# Tuning a nanobody against a Salinicola DUF2782 protein

The surface this nanobody covers is a set of beta strands and an adjoining aspartate-rich loop on a DUF2782 domain-containing protein from Salinicola. The strands expose aliphatic and aromatic side chains, with charged residues among them.

Target sequence: MARWPRTTLLLTVLLIGGLSLPAFGQSAVQPRITSQQDDQRTIDEYRVNGKLYAIRIAPNDGKAYFLYDDNGDGDFKRIDAPSVPVPDWVQND

Starting nanobody: QLQLVESGGGLVQAGGSMRLSCAASRNLGFLPVGWHRQAPGKQRELVAKIIVDRTKYADSVKGRFTISRDNTKNTVYLQMNSLKVEDTAVYYCAAYDDPTDYTYWGQGTQVTVSS

The predicted pose of the binder on its target:
């Protein structure tokens, strides 16, 4: 029996010295991505201005896909694509 | 493997309030959860859905019903205010597993709104 506890793999990427990389040459809004993992998949939550607009589901043995709310109504649709755009509704504070 | 149990239904007068609970047998994790209802002679319809911190409501219940989640209790709630006779139905809790296209359903709880 393999001894792999359900440890939170904290990918604490210590970007030492508080370096901010998002400012280098980027003119588009960058999402904040937070990752979690369960037994069967990795889950990435995509937020801009604190608003969740997409969830990337990456199964351990399948293709990743997105659940995407394109208009802000809370209806997340499955999108089988490698990426989704940042929707306008999260950008209008 | 995942079991859902609804509670909180019963008889209530029109204009009244009621809170339904959906208790899960284990952590719901990232699963979207919804409340559905089925009135006699009608098709089951979505009432409210929650995924992480985002919510969606059927037009007929917007402003009157609120879905919420308490992850410390593995429970999802439906607060129903300003109840109408047409809200009379069996209310079902559902959790959706999109990768397997499988839906876990509860057994349902009856809500009856009398005039």
């Amino acid at each position: 029996m393999a001894r792999w506890p359900r440890t939170t793999l904290l990918l604490t990427v210590l970007l030492i010295g508080g370096l901010s990389l998002p400012a280098f040459g980027q003119s588009a809004v960058q999402p904040r991505i937070t990752s979690q993992q369960d037994d069967q998949r990795t889950i990435d939550e995509y937020r801009v201005n604190g608003k969740l607009y997409a969830i990337r589901i990456a199964p351990n043995d399948g293709k990743a896909y997105f659940l995407y709310d394109d208009n802000g109504d809370g209806d997340f649709k499955r999108i089988d694509a490698p990426s989704v755009p940042v929707p306008d509704w999260v950008q209008n504070d | 493997q995942l079991q859902l149990v609804e509670s909180g239904g019963g008889l209530v007068q029109a204009g009244g309030s009621m809170r339904l609970s959906c208790a899960a047998s284990r952590n719901l994790g990232f699963l979207p959860v919804g409340w559905h209802r089925q009135a006699p002679g009608k098709q089951r319809e979505l009432v409210a859905k929650i995924i992480v911190d985002r919510t969606k409501y059927a037009d007929s219940v917007k402003g009157r019903f609120t879905i919420s989640r308490d992850n410390t209790k593995n429970t999802v709630y439906l607060q129903m205010n300003s109840l109408k006779v047409e809200d009379t139905a069996v209310y079902y809790c559902a959790a959706y597993d999109d990768p397997t296209d499988y839906t876990y359903w509860g057994q349902g709880t009856q809500v009856t709104v009398s005039s």

Every structure and effect here is computed, and none has been confirmed by experiment. Residues are numbered sequentially along each chain, with no antibody numbering scheme. Each mutant is made from and compared with the incumbent, the best design so far.

## 1. R54Y

In CDR2, the binder's R54 forms a salt bridge with target D69, hydrogen-bonds to the target backbone at L52 and G72, and rests against L52, F76 and W89. Tyrosine is predicted to be very harmful. The mutant has no reliable placement on the target, plausibly because a neutral ring cannot reproduce arginine's polar network.

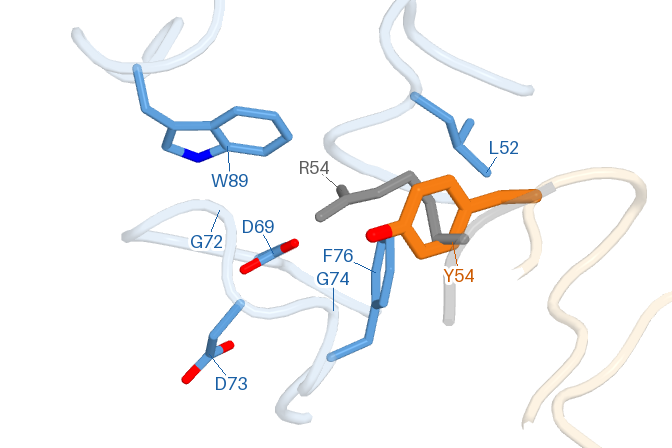
R54Y near target L52, D69, G72, F76 and W89, with the old side chain gray, the new one orange and the target's residues blue. In every panel, a dashed line is a polar contact in that particular model; some don't hold up in repeat predictions, and the text doesn't count them.

## 2. K56G

K56, also in CDR2, lies against target D75 and pairs with its charge. The glycine mutant is a poorer predicted binder. G56 keeps no consistent contact with the target, so the lost side chain is the likely cause, perhaps along with a more flexible backbone.

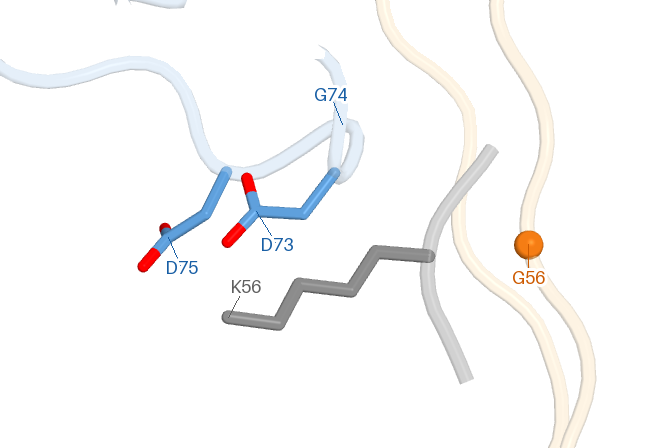
K56G beside target D73, G74 and D75.

## 3. V52I

The binder's V52 sits in CDR2 and touches target L52. Isoleucine is predicted to boost binding, and this mutant becomes the incumbent. I52 keeps that contact and also reaches target E45 and I55, suggesting that the extra methyl group fills spare room over the strands.

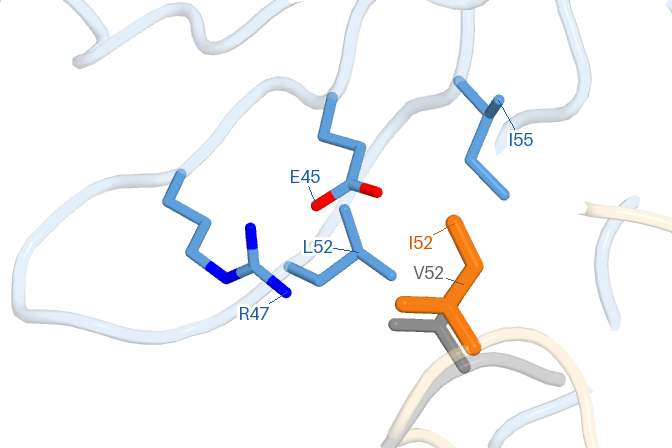
V52I with target E45, R47, L52 and I55.

## 4. I51E

Next door in CDR2, I51 nestles against target I55 and F76. Glutamate is predicted to diminish binding sharply. No trustworthy complex emerges, probably because a carboxylate would have to shed its water against two nonpolar side chains that offer nothing in return.

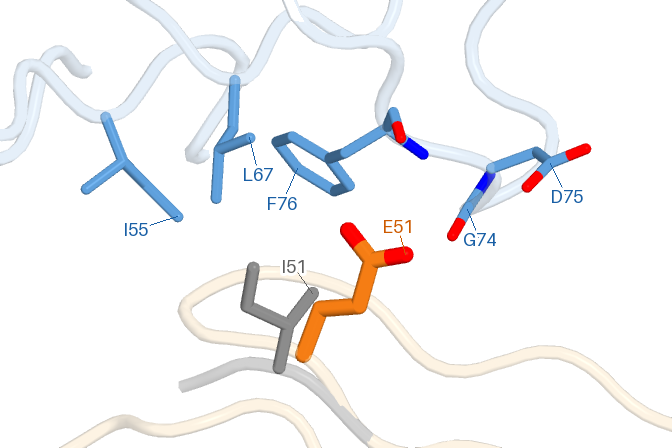
I51E laid onto the earlier design's pose, near target I55, L67 and F76.

## 5. I51K

This mutation puts a positive charge where the binder's isoleucine meets target I55 and F76. The result is a far poorer predicted binder, again without a dependable pose. Since both charges fare badly, the patch appears to need a hydrophobic partner.

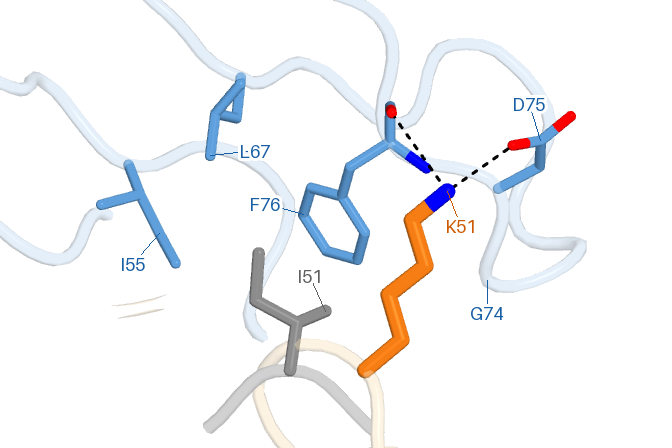
I51K with target I55, L67, D75 and F76.

## 6. D53V + K56A

These CDR2 residues each hold a salt bridge: D53 with target R47, and K56 with target D75, while also touching target G74. Together the mutations are predicted to be very harmful, and the binder's placement becomes uncertain. Removing two charge pairs is a reasonable explanation, though this mutant cannot divide the blame between them.

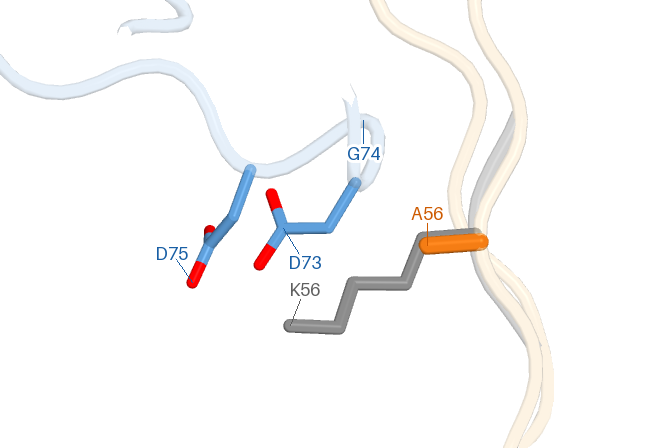
K56A laid onto the earlier design's pose, beside target D73, G74 and D75.

## 7. R54K + K56R

Here CDR2 exchanges its basic residues at R54, which ties into target D69 and the nearby backbone, and K56, which pairs with target D75. The swap is predicted to diminish binding greatly.

R56 retains the D75 salt bridge, but K54 only touches target G74 and F76, without arginine's salt bridge or hydrogen bonds. Elsewhere, binder K49 loses its bridge to D75, and binder D98 gains contact with target Y65. The losses point toward position 54, where lysine has the charge but lacks the broad guanidinium group, although neither mutation is isolated.

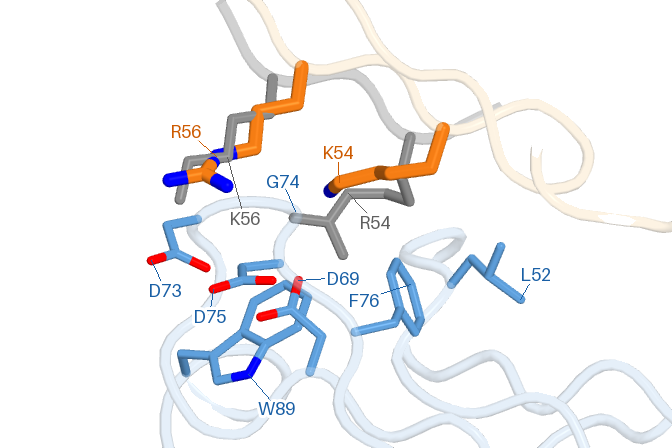
R54K + K56R among target L52, D69, G74, D75, F76 and W89.

## 8. F30A

In CDR1, F30 leans on target I43. Trimming it to alanine is predicted to be harmless but brings no gain, so the incumbent stays. A30 still touches I43, which suggests that the aromatic ring adds little here.

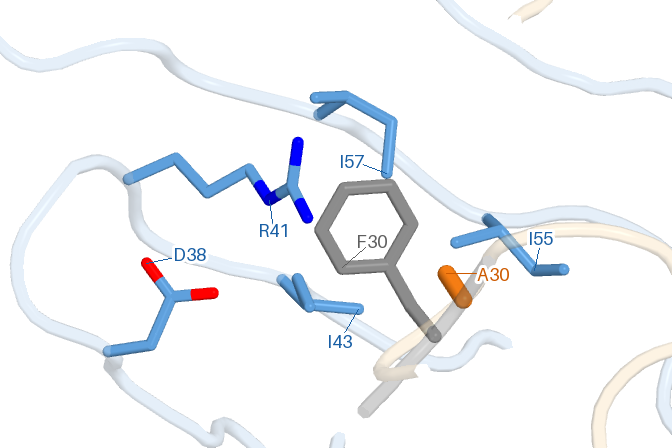
F30A near target R41, I43 and I57.

## 9. F30V + D98T

This mutant changes both F30, the binder's contact with target I43, and D98 in CDR3, which touches target L67. Predicted binding is essentially unchanged, and neither mutation is kept. Both contacts survive, and T98 adds a hydrogen bond to target Y65 and a backbone hydrogen bond to target R78. The contacts do not explain why those additions bring no net benefit.

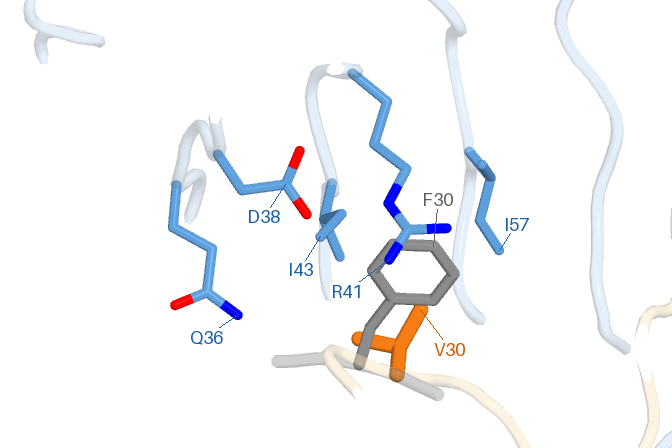
F30V with target R41, I43 and I57.

## 10. D98S + P99L

Side by side in CDR3, D98 touches target L67 and P99 touches target Y65. The double mutant is a better predicted binder and takes over as the incumbent.

S98 lies against both of those residues, hydrogen-bonds to Y65 and makes a backbone hydrogen bond to target R78. L99 reaches target P59 and forms a backbone hydrogen bond with Y65. Replacing proline frees a backbone NH, and a small neutral serine may let the loop settle closer, but the credit belongs to the pair.

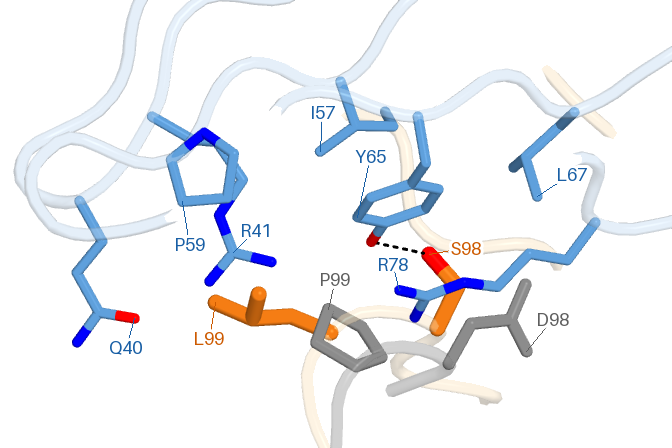
D98S + P99L with target P59, Y65, L67 and R78.

## 11. K49L

At the start of CDR2, K49 rests against target D75 and forms a salt bridge with it. Leucine is predicted to be severely harmful. L49 only grazes target G74, while binder K56 loses contact with G74 and binder S98 no longer presses against target Y65. The lysine's reach and charge probably help seat the binder on the acidic loop.

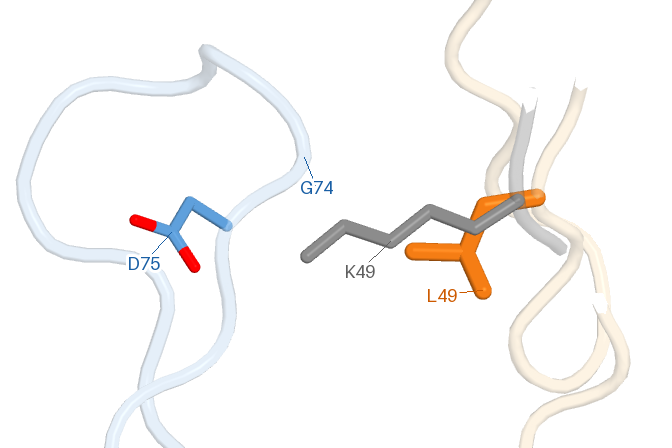
K49L beside target G74 and D75.

## 12. R54I

A branched hydrocarbon replaces the binder arginine that links target L52, D69, G72, F76 and W89. This mutant is a much poorer predicted binder. I54 touches only L52, and a new hydrogen bond from binder K56 to the backbone of target D73 does not compensate. Isoleucine seems too short for the site and has no polar group to offer it.

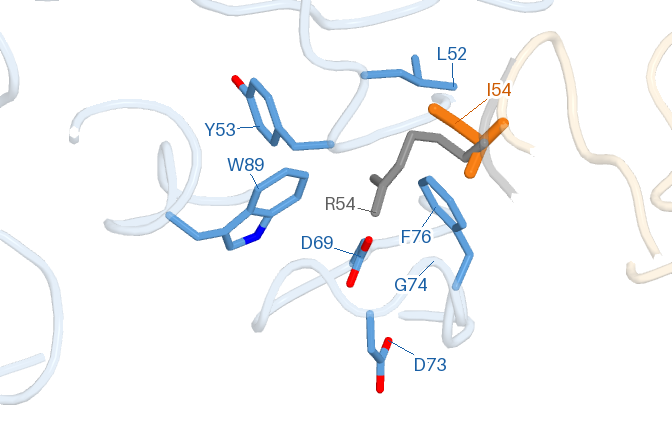
R54I with target L52, D69, F76 and W89.

## 13. D53M

The binder's D53 has its salt bridge with target R47, and this time it changes alone. Methionine is predicted to diminish binding steeply, leaving no convincing bound arrangement. A flexible neutral side chain apparently cannot stand in for the charge pair, a loss that may also have contributed in D53V + K56A.

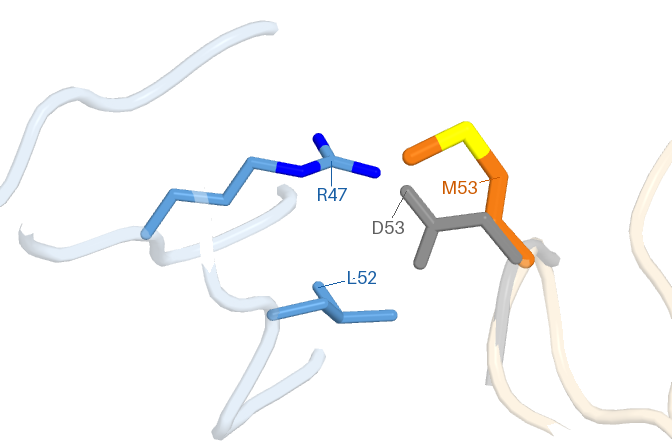
D53M laid onto the earlier design's pose, near target R47 and L52.

## 14. S98Y

In CDR3, S98 touches target Y65 and L67 and has hydrogen bonds to Y65 and R78. Tyrosine is predicted to be harmful. Y98 keeps the L67 contact and the backbone bond to R78 but loses Y65 altogether. Since serine and threonine both bond to Y65, the large ring probably carries its hydroxyl out of position.

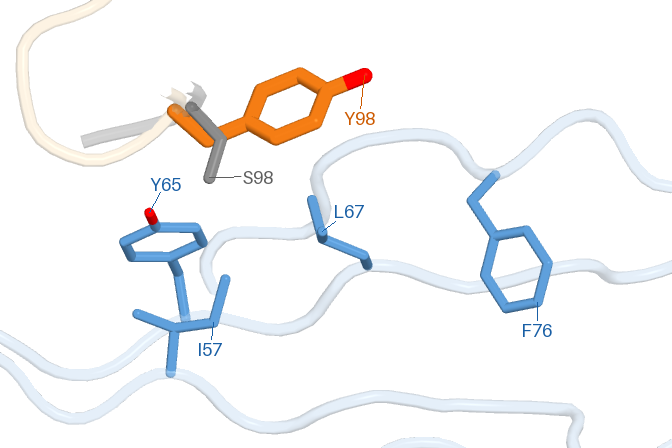
S98Y among target I57, Y65, L67 and F76.

## 15. R54E

This mutation reverses the charge of binder R54, the partner of target D69 and of the backbone at target L52 and G72. It gives a far poorer predicted binder with no credible pose. Glutamate would likely repel D69, and it cannot donate the hydrogen bonds that arginine does.

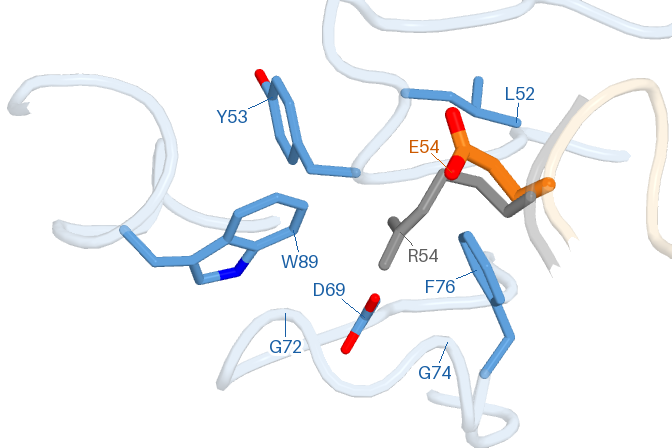
R54E near target L52, D69, G72, F76 and W89.

## 16. D53Y

An aromatic side chain takes the place of the CDR2 aspartate that pairs with target R47. The mutation is predicted to be highly harmful, and the complex cannot be modelled with confidence. Tyrosine can stack against arginine in principle, but this result, like that for methionine, suggests that the site needs the negative charge.

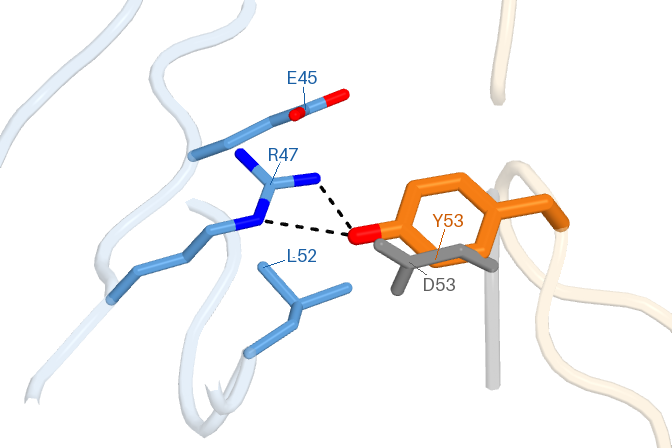
D53Y with target E45, R47 and L52.

## 17. P32R

P32 lies in CDR1 and has no persistent contact with the target. Arginine is predicted to be helpful, making this mutant the incumbent.

R32 has no persistent contact either. Binder L99 gains packing against target Y65, while binder I52 and K56 lose their contacts with target E45 and G74, respectively. These shifts do not clearly explain the gain. A change in CDR1 conformation or longer-range attraction to the acidic loop is possible, but both are guesses.

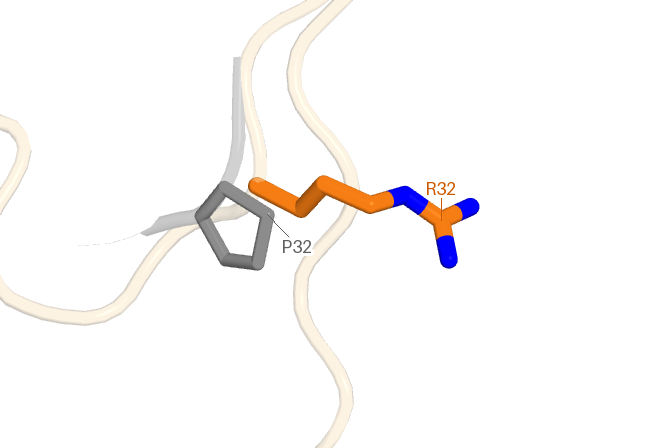
P32R, with no target residue close enough to be drawn.

## 18. K56N

The binder's K56 now forms salt bridges with target D73 and D75 and lies against the latter. Asparagine is predicted to be harmless without improving anything, so lysine stays.

N56 hydrogen-bonds to the backbone of D73 and touches target G74. Binder K49, I52 and R54 also pick up packing against target D75, E45 and G74, respectively. Set beside K56G, this suggests that keeping hold of the loop matters more here than charge, though the two mutants come from different incumbents.

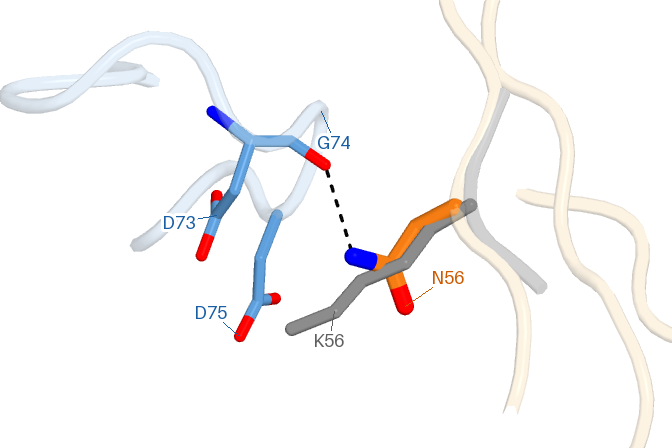
K56N beside target D73, G74 and D75.

## The best design and what the target wants

The overall best is mutant 17, which carries P32R + V52I + D98S + P99L. It is a far better predicted binder than the start, with a confidently modelled interface.

Final nanobody: QLQLVESGGGLVQAGGSMRLSCAASRNLGFLRVGWHRQAPGKQRELVAKIIIDRTKYADSVKGRFTISRDNTKNTVYLQMNSLKVEDTAVYYCAAYDSLTDYTYWGQGTQVTVSS

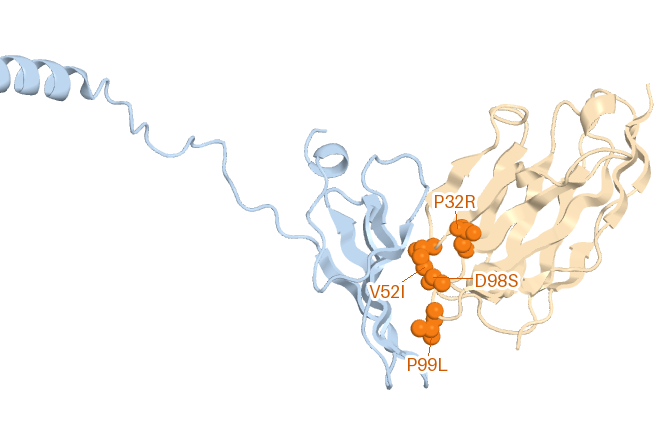
The whole final complex, with the target pale blue, the binder pale orange and the side chains that differ from the start as orange spheres.

Above all, the predictions favor a CDR2 with well-placed charges: binder K49 against target D75, binder D53 against target R47, and binder R54 against target D69 and the nearby backbone. They also favor a hydrophobic center, with isoleucines at binder positions 51 and 52 covering target L52, I55 and F76.

In CDR3, the preferred combination is a small hydroxyl residue at 98 with leucine at 99, engaging target P59, Y65, L67 and R78. In CDR1, arginine is favored over proline at 32 for reasons that remain unclear. There is more freedom at binder position 30, which accepts smaller nonpolar residues, and at 56, where asparagine serves about as well as lysine.

The predictions argue against placing a charge at binder position 51, removing the charge at 49 or 53, or replacing the arginine at 54. Glycine at 56 and a bulky ring at 98 carry smaller but clear predicted costs.